Nanobody recognition of a Nosema dynein light chain

The nanobody covered a patch of the Nosema dynein light chain made largely of loops, with helices alongside. Aromatic and aliphatic side chains lay there among charged groups and exposed backbone. Modeled complexes supplied every structure and binding outcome described here, so all are predictions rather than measurements.

Target sequence: MSDAQSVKEDKKESKEEPKNDEPVIEFDKSKKFPEEIKEEVRKALLPMLSKPSPTTISKNLVSMLNKKFGNGWNVVTGGHFSGSFTYIEGFYTECKVKDLVISIFKIYIPQK

Starting nanobody, numbered sequentially along the chain: EVQLVESGGGLVQAGGSLRLSCVASGIGAGLYEMAWYRQPPGNERDWVATIVLRLTSYADSVKGRFTVSRDNAKNTLYLQMNSLEPEDTATYYCWDVRRRIWGQGTLVTVSS

At the outset, the binder's CDR2 loop made much of the contact. Its Leu55 lay among target Pro34, Glu36, Ile37, Phe69 and Phe91, while Thr50 and Ser57 hydrogen-bonded to the target backbone. Framework residues Trp47 and Asp60 met target Lys32, and CDR3 reached target Ile88 and Tyr108. Each step mutated the running best, initially this design, and was compared with it.

The first step, R98H in CDR3, sharply lowered predicted affinity. Binder Arg98 had rested against target Tyr108, and the shorter histidine may have been unable to do the same. The variant could not be placed reliably on the target, so the cause remained uncertain.

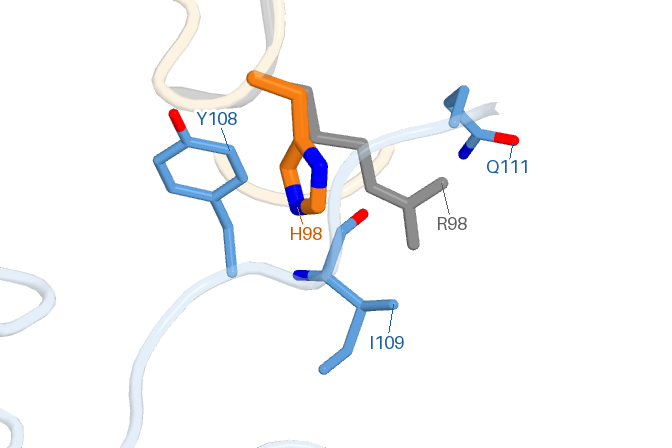
R98H laid onto the earlier pose near target Tyr108, Ile109 and Gln111, with the old side chain gray, the new one orange and target residues blue. In every panel, a dashed line is a polar contact in that particular model; the text follows the consensus of the predictions, so the two can differ.

With V97I, also in CDR3, predicted affinity held steady. Binder Val97 had touched target Ile88 and Tyr108, whereas isoleucine touched only Ile88. The extra methylene brought no evident benefit, and valine stayed.

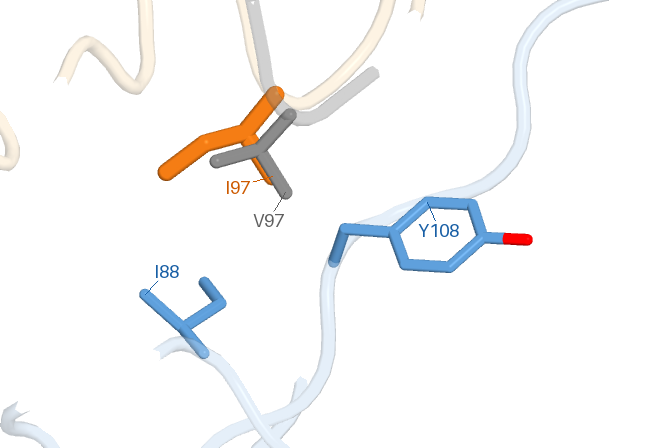
V97I beside target Ile88 and Tyr108.

R98E was predicted to destabilize the complex severely. It reversed the charge of the binder side chain lying on target Tyr108, but no dependable binding geometry emerged to show whether charge was the cause. Arginine was retained.

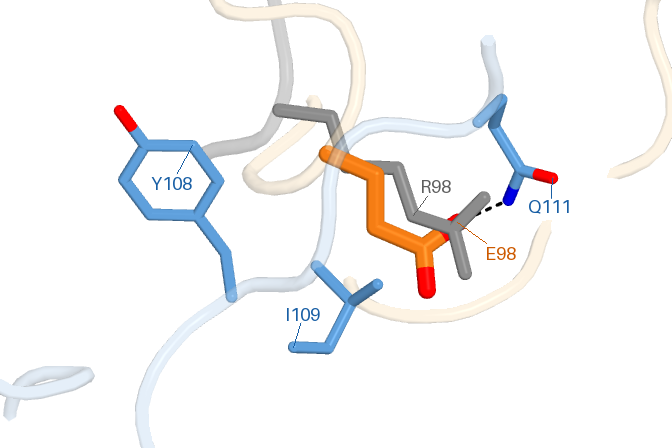
R98E near target Tyr108, Ile109 and Gln111.

Predicted affinity fell steeply with S57N in CDR2. The binder's serine had sat against target Gly90, hydrogen-bonding to the backbone there and at Phe33. Such a close approach probably left little room for an amide, although the variant's position was too uncertain to confirm this.

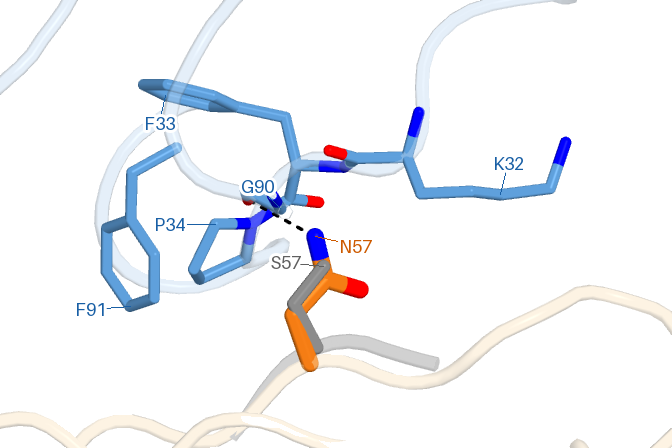
S57N among target Lys32, Phe33, Pro34, Gly90 and Phe91.

L53D, in the same loop, raised predicted affinity and became the running best. Binder Leu53 had only grazed target Phe69. The aspartate found no lasting partner, and binder Val97 lost its contact with target Ile88, so the contacts did not explain the gain.

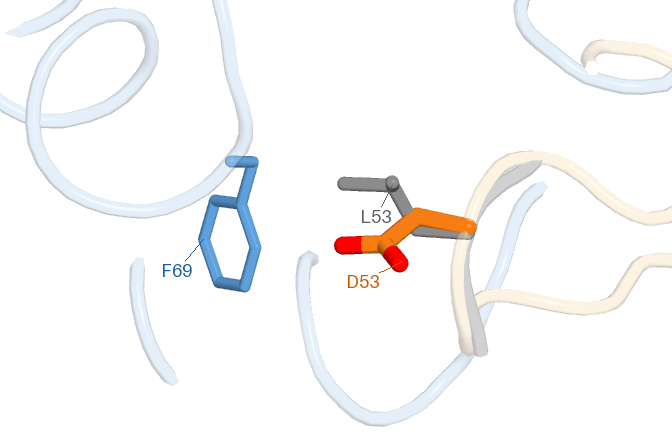
L53D near target Phe69.

The next step combined Y32G and E33G in CDR1, and predicted affinity increased. Binder Tyr32 had made no stable contact, and Glu33 had merely brushed target Ile88 and Tyr108. The glycines only skimmed Tyr108, but CDR2 gained contacts: Val52 packed against Tyr108, Leu55 reached target Lys106, and Asp53 formed a salt bridge with that lysine. Removing the CDR1 side chains plausibly let CDR2 settle closer. Neither mutation could be credited separately, and both were carried forward.

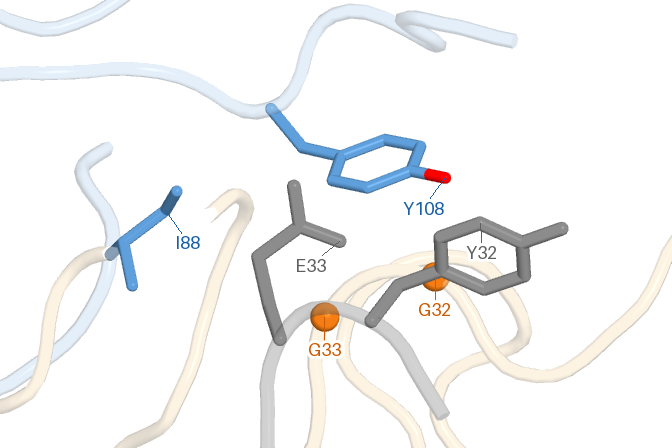
Y32G and E33G near target Ile88 and Tyr108.

L31M in CDR1, together with R98E, left predicted affinity essentially unchanged. Neither leucine nor methionine at binder position 31 engaged the target. Glu98 lay against target Tyr108 as arginine had, and added a hydrogen bond to it. The pair was not adopted, though a mutation costly in the starting design had been tolerated in this setting.

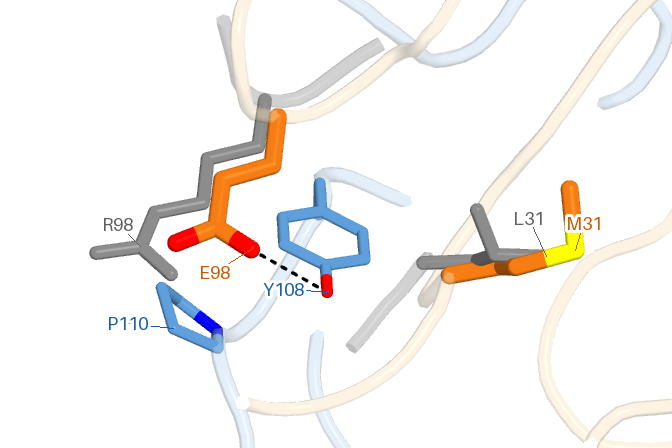
L31M and R98E, with target Tyr108 and Pro110.

D53S brought a large decrease in predicted affinity. Binder Asp53 had paired with target Lys106 and lain against Gln111, and serine kept neither contact. A short, neutral hydroxyl was apparently a poor substitute for a carboxylate facing the lysine's positive charge.

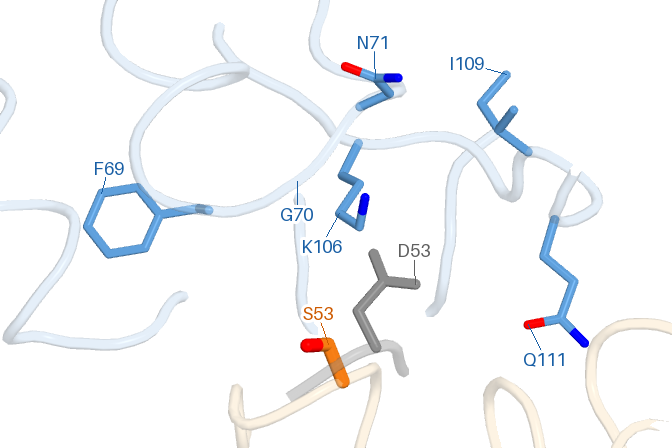
D53S near target Phe69, Asn71, Lys106 and Gln111.

Under D53N, predicted affinity also fell a long way. Asparagine has nearly the shape of aspartate without its charge, yet it lost the contacts with target Lys106 and Gln111, and binder Val52 came away from target Tyr108. The comparison pointed to charge as the important property, and Asp53 remained.

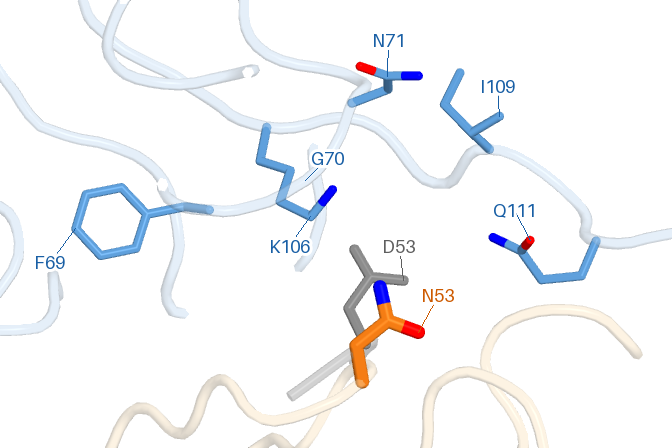
D53N near target Phe69, Asn71, Lys106 and Gln111.

The CDR2 pair L55D and T56D was predicted to destabilize the complex greatly. Binder Leu55 had nestled among target Ile37, Phe69, Phe91 and Lys106, while Thr56 lightly touched Pro34 and Phe91. Burying carboxylates against largely nonpolar groups costs them their hydration, which offered a likely explanation. The variant had no well-defined placement, however, and the two effects could not be separated.

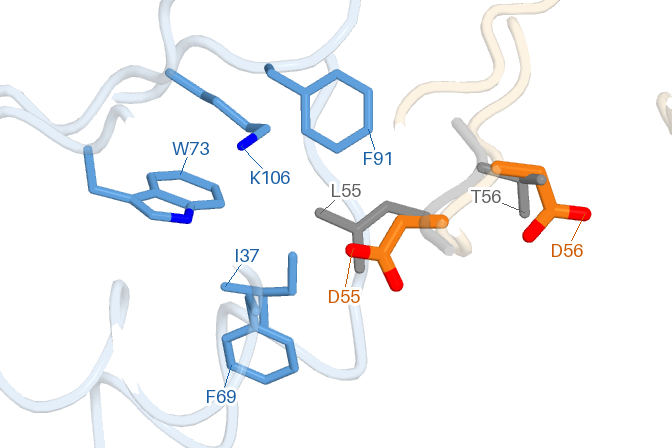
L55D and T56D laid onto the earlier pose near target Ile37, Phe69, Trp73, Phe91 and Lys106.

R100K in CDR3 made no appreciable difference to predicted affinity. It preserved the positive charge at a binder position where neither side chain made steady contact with the target. Arginine was left in place.

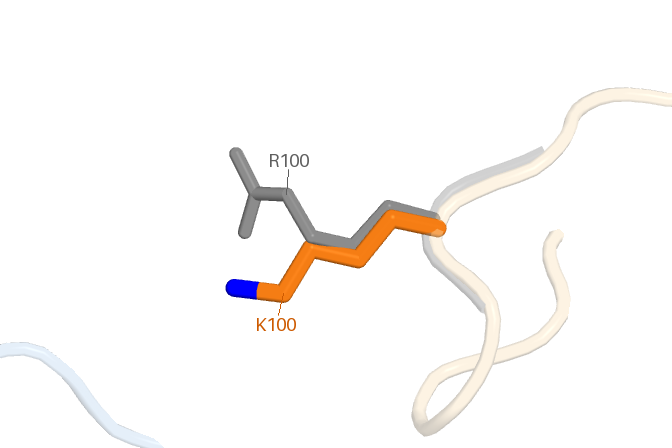
R100K, with no target residue close enough to be drawn.

When G32W and G33Y were introduced in CDR1, predicted affinity decreased sharply. The glycines had only skimmed target Tyr108. Trp32 found no partner, while Tyr33 packed against target Ile88 and Tyr108. Meanwhile, binder Val52 lost Tyr108, and both Asp53 and Leu55 lost target Lys106. The added bulk seemed to hold CDR2 away, trading its contacts for less useful ones, and the glycines were kept.

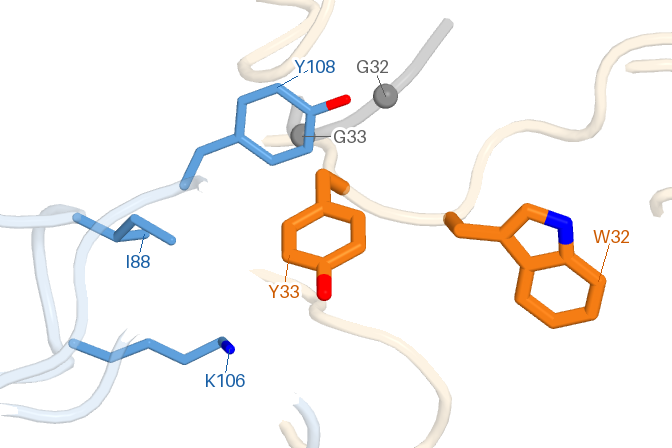
G32W and G33Y near target Ile88, Lys106 and Tyr108.

R98E alone, now on the running best, left predicted affinity about level and was not adopted. Like arginine, the binder's glutamate lay against target Tyr108, and it also hydrogen-bonded to that residue and touched Pro110. Either charge was therefore acceptable here. The contrast with the starting design suggested that the stronger predicted CDR2 interface had made the binder less dependent on Arg98.

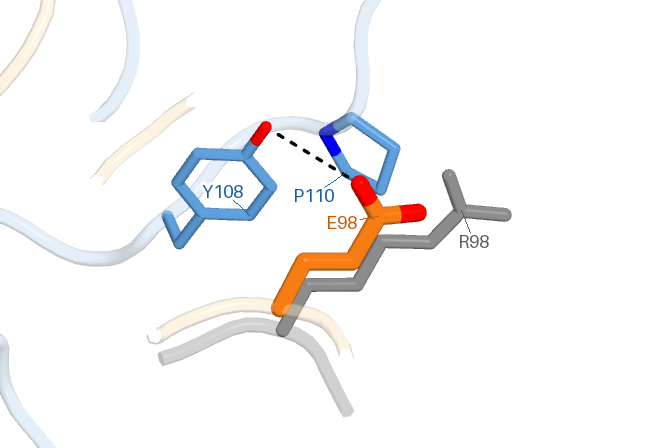
R98E beside target Tyr108 and Pro110.

Predicted affinity scarcely moved when V97I was tried on this background. Valine and isoleucine both rested on target Tyr108, so the binder position appeared to accept either branched hydrophobic residue. Val97 stayed.

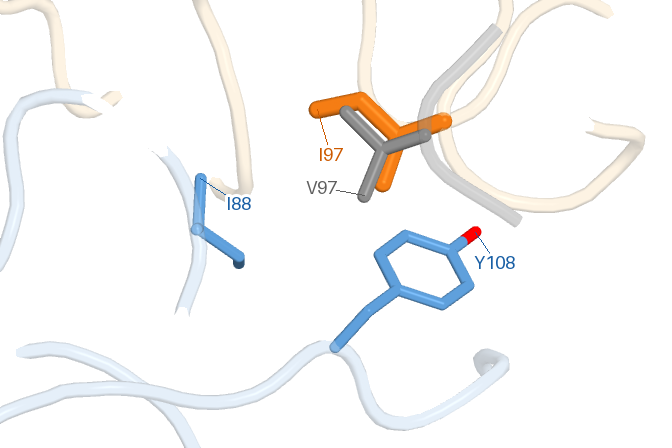
V97I near target Ile88 and Tyr108.

S57Q caused predicted affinity to fall steeply. Binder Ser57 had fitted against target Pro34, Gly90 and Phe91, with a hydrogen bond to the Gly90 backbone. Glutamine kept that packing and extended it to Phe33, but its hydrogen bond went to the Phe33 backbone instead, and binder Val52 lost target Tyr108. As with asparagine, the larger side chain probably disturbed the seating of CDR2.

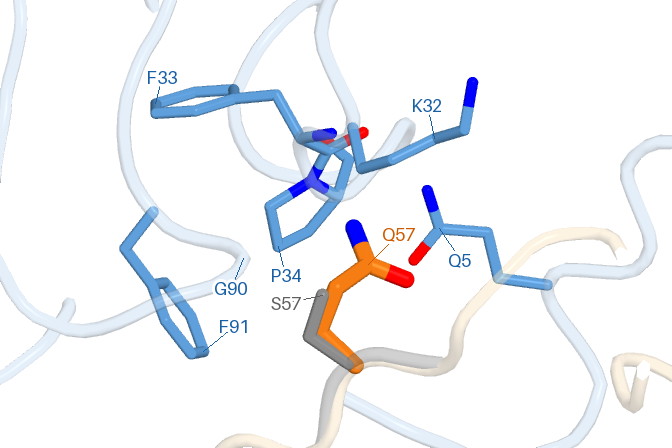
S57Q among target Lys32, Phe33, Pro34, Gly90 and Phe91, with the old binder laid onto the new pose.

G33Y combined with D53N was predicted to destabilize the complex strongly. Binder Tyr33 lay against target Ile88, Lys106 and Tyr108, where glycine had made only glancing contact with Tyr108, but Asn53 gave up the aspartate's salt bridge. Binder Val52, Leu55 and Ser57 lost target Tyr108, Lys106 and Phe91, respectively. A new salt bridge from binder Lys63 to target Glu35 did not compensate. Because D53N alone had been very costly, the tyrosine's share was unclear.

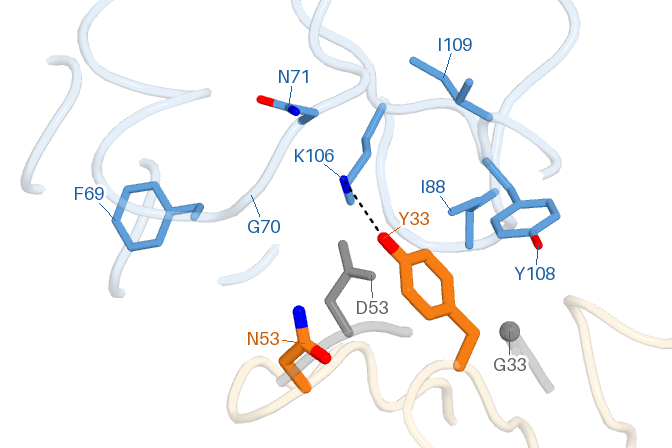
G33Y and D53N near target Phe69, Ile88, Lys106 and Tyr108.

With L55I and S57K in CDR2, predicted affinity decreased greatly, and the binder could not be positioned with confidence. Isoleucine altered the branching of the side chain that met target Ile37, Phe69 and Phe91, while lysine put length and charge beside target Gly90. The loss was consistent with the other enlargements of Ser57, but a contribution from Ile55 could not be excluded.

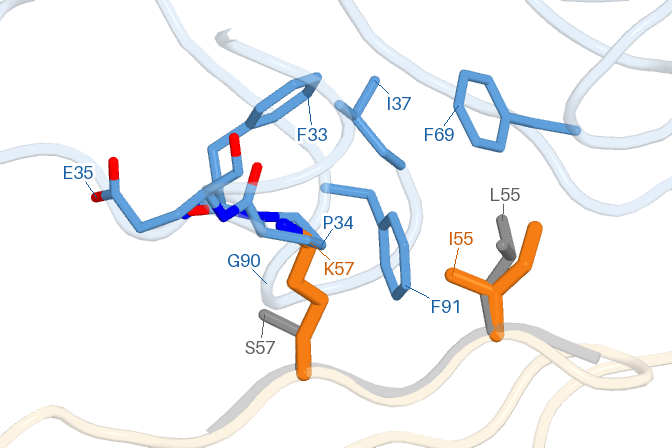
L55I and S57K laid onto the earlier pose near target Pro34, Ile37, Phe69, Gly90 and Phe91.

Y58P and A59T, at the end of CDR2, lowered predicted affinity and were set aside. Neither original binder residue had made steady contact, and of the replacements only Thr59 brushed target Lys32. The contacts gave no clear reason, though proline may have constrained the backbone next to binder Ser57.

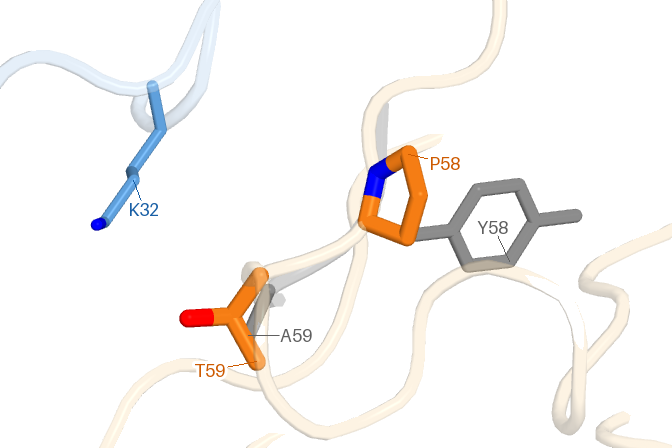
Y58P and A59T near target Lys32.

The best design overall carried Y32G, E33G and L53D, and its predicted affinity rose far above that of the starting nanobody, with a confidently modeled interface.

Final sequence: EVQLVESGGGLVQAGGSLRLSCVASGIGAGLGGMAWYRQPPGNERDWVATIVDRLTSYADSVKGRFTVSRDNAKNTLYLQMNSLEPEDTATYYCWDVRRRIWGQGTLVTVSS

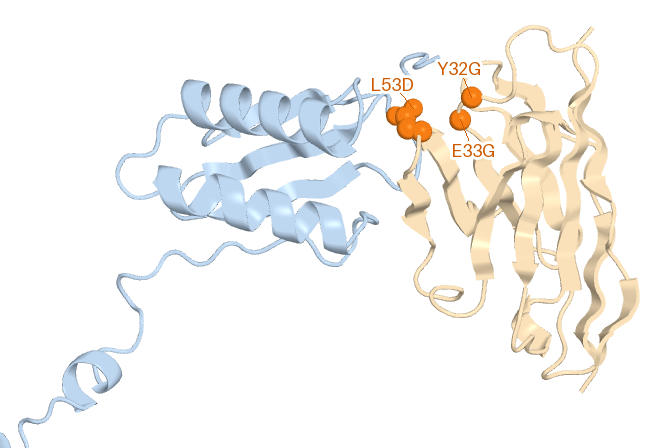
The final complex, with the target pale blue, the binder pale orange and side chains that differ from the start as orange spheres.

For this target, the predictions favored an interface carried by CDR2. Binder position 53 called for a negative charge, with aspartate facing target Lys106, and position 57 for a small serine against the Gly90 backbone. Hydrophobic Leu55 suited the patch around target Ile37, Phe69 and Phe91, and Val52 lay against Ile88, Phe91, Lys106 and Tyr108. Glycines at binder positions 32 and 33 appeared to make room for this arrangement. Binder Trp47, Thr50 and Asp60 held the region around target Lys32 and Glu89, although they were never varied. Near target Tyr108, the improved binder accepted valine or isoleucine at position 97 and arginine or glutamate at 98.

The predictions disfavored a neutral residue at binder position 53, a larger side chain at 57, paired aromatics at 32 and 33, paired acids at 55 and 56, and proline with threonine at 58 and 59. Added contacts were not predicted to pay when they came at the expense of the CDR2 fit.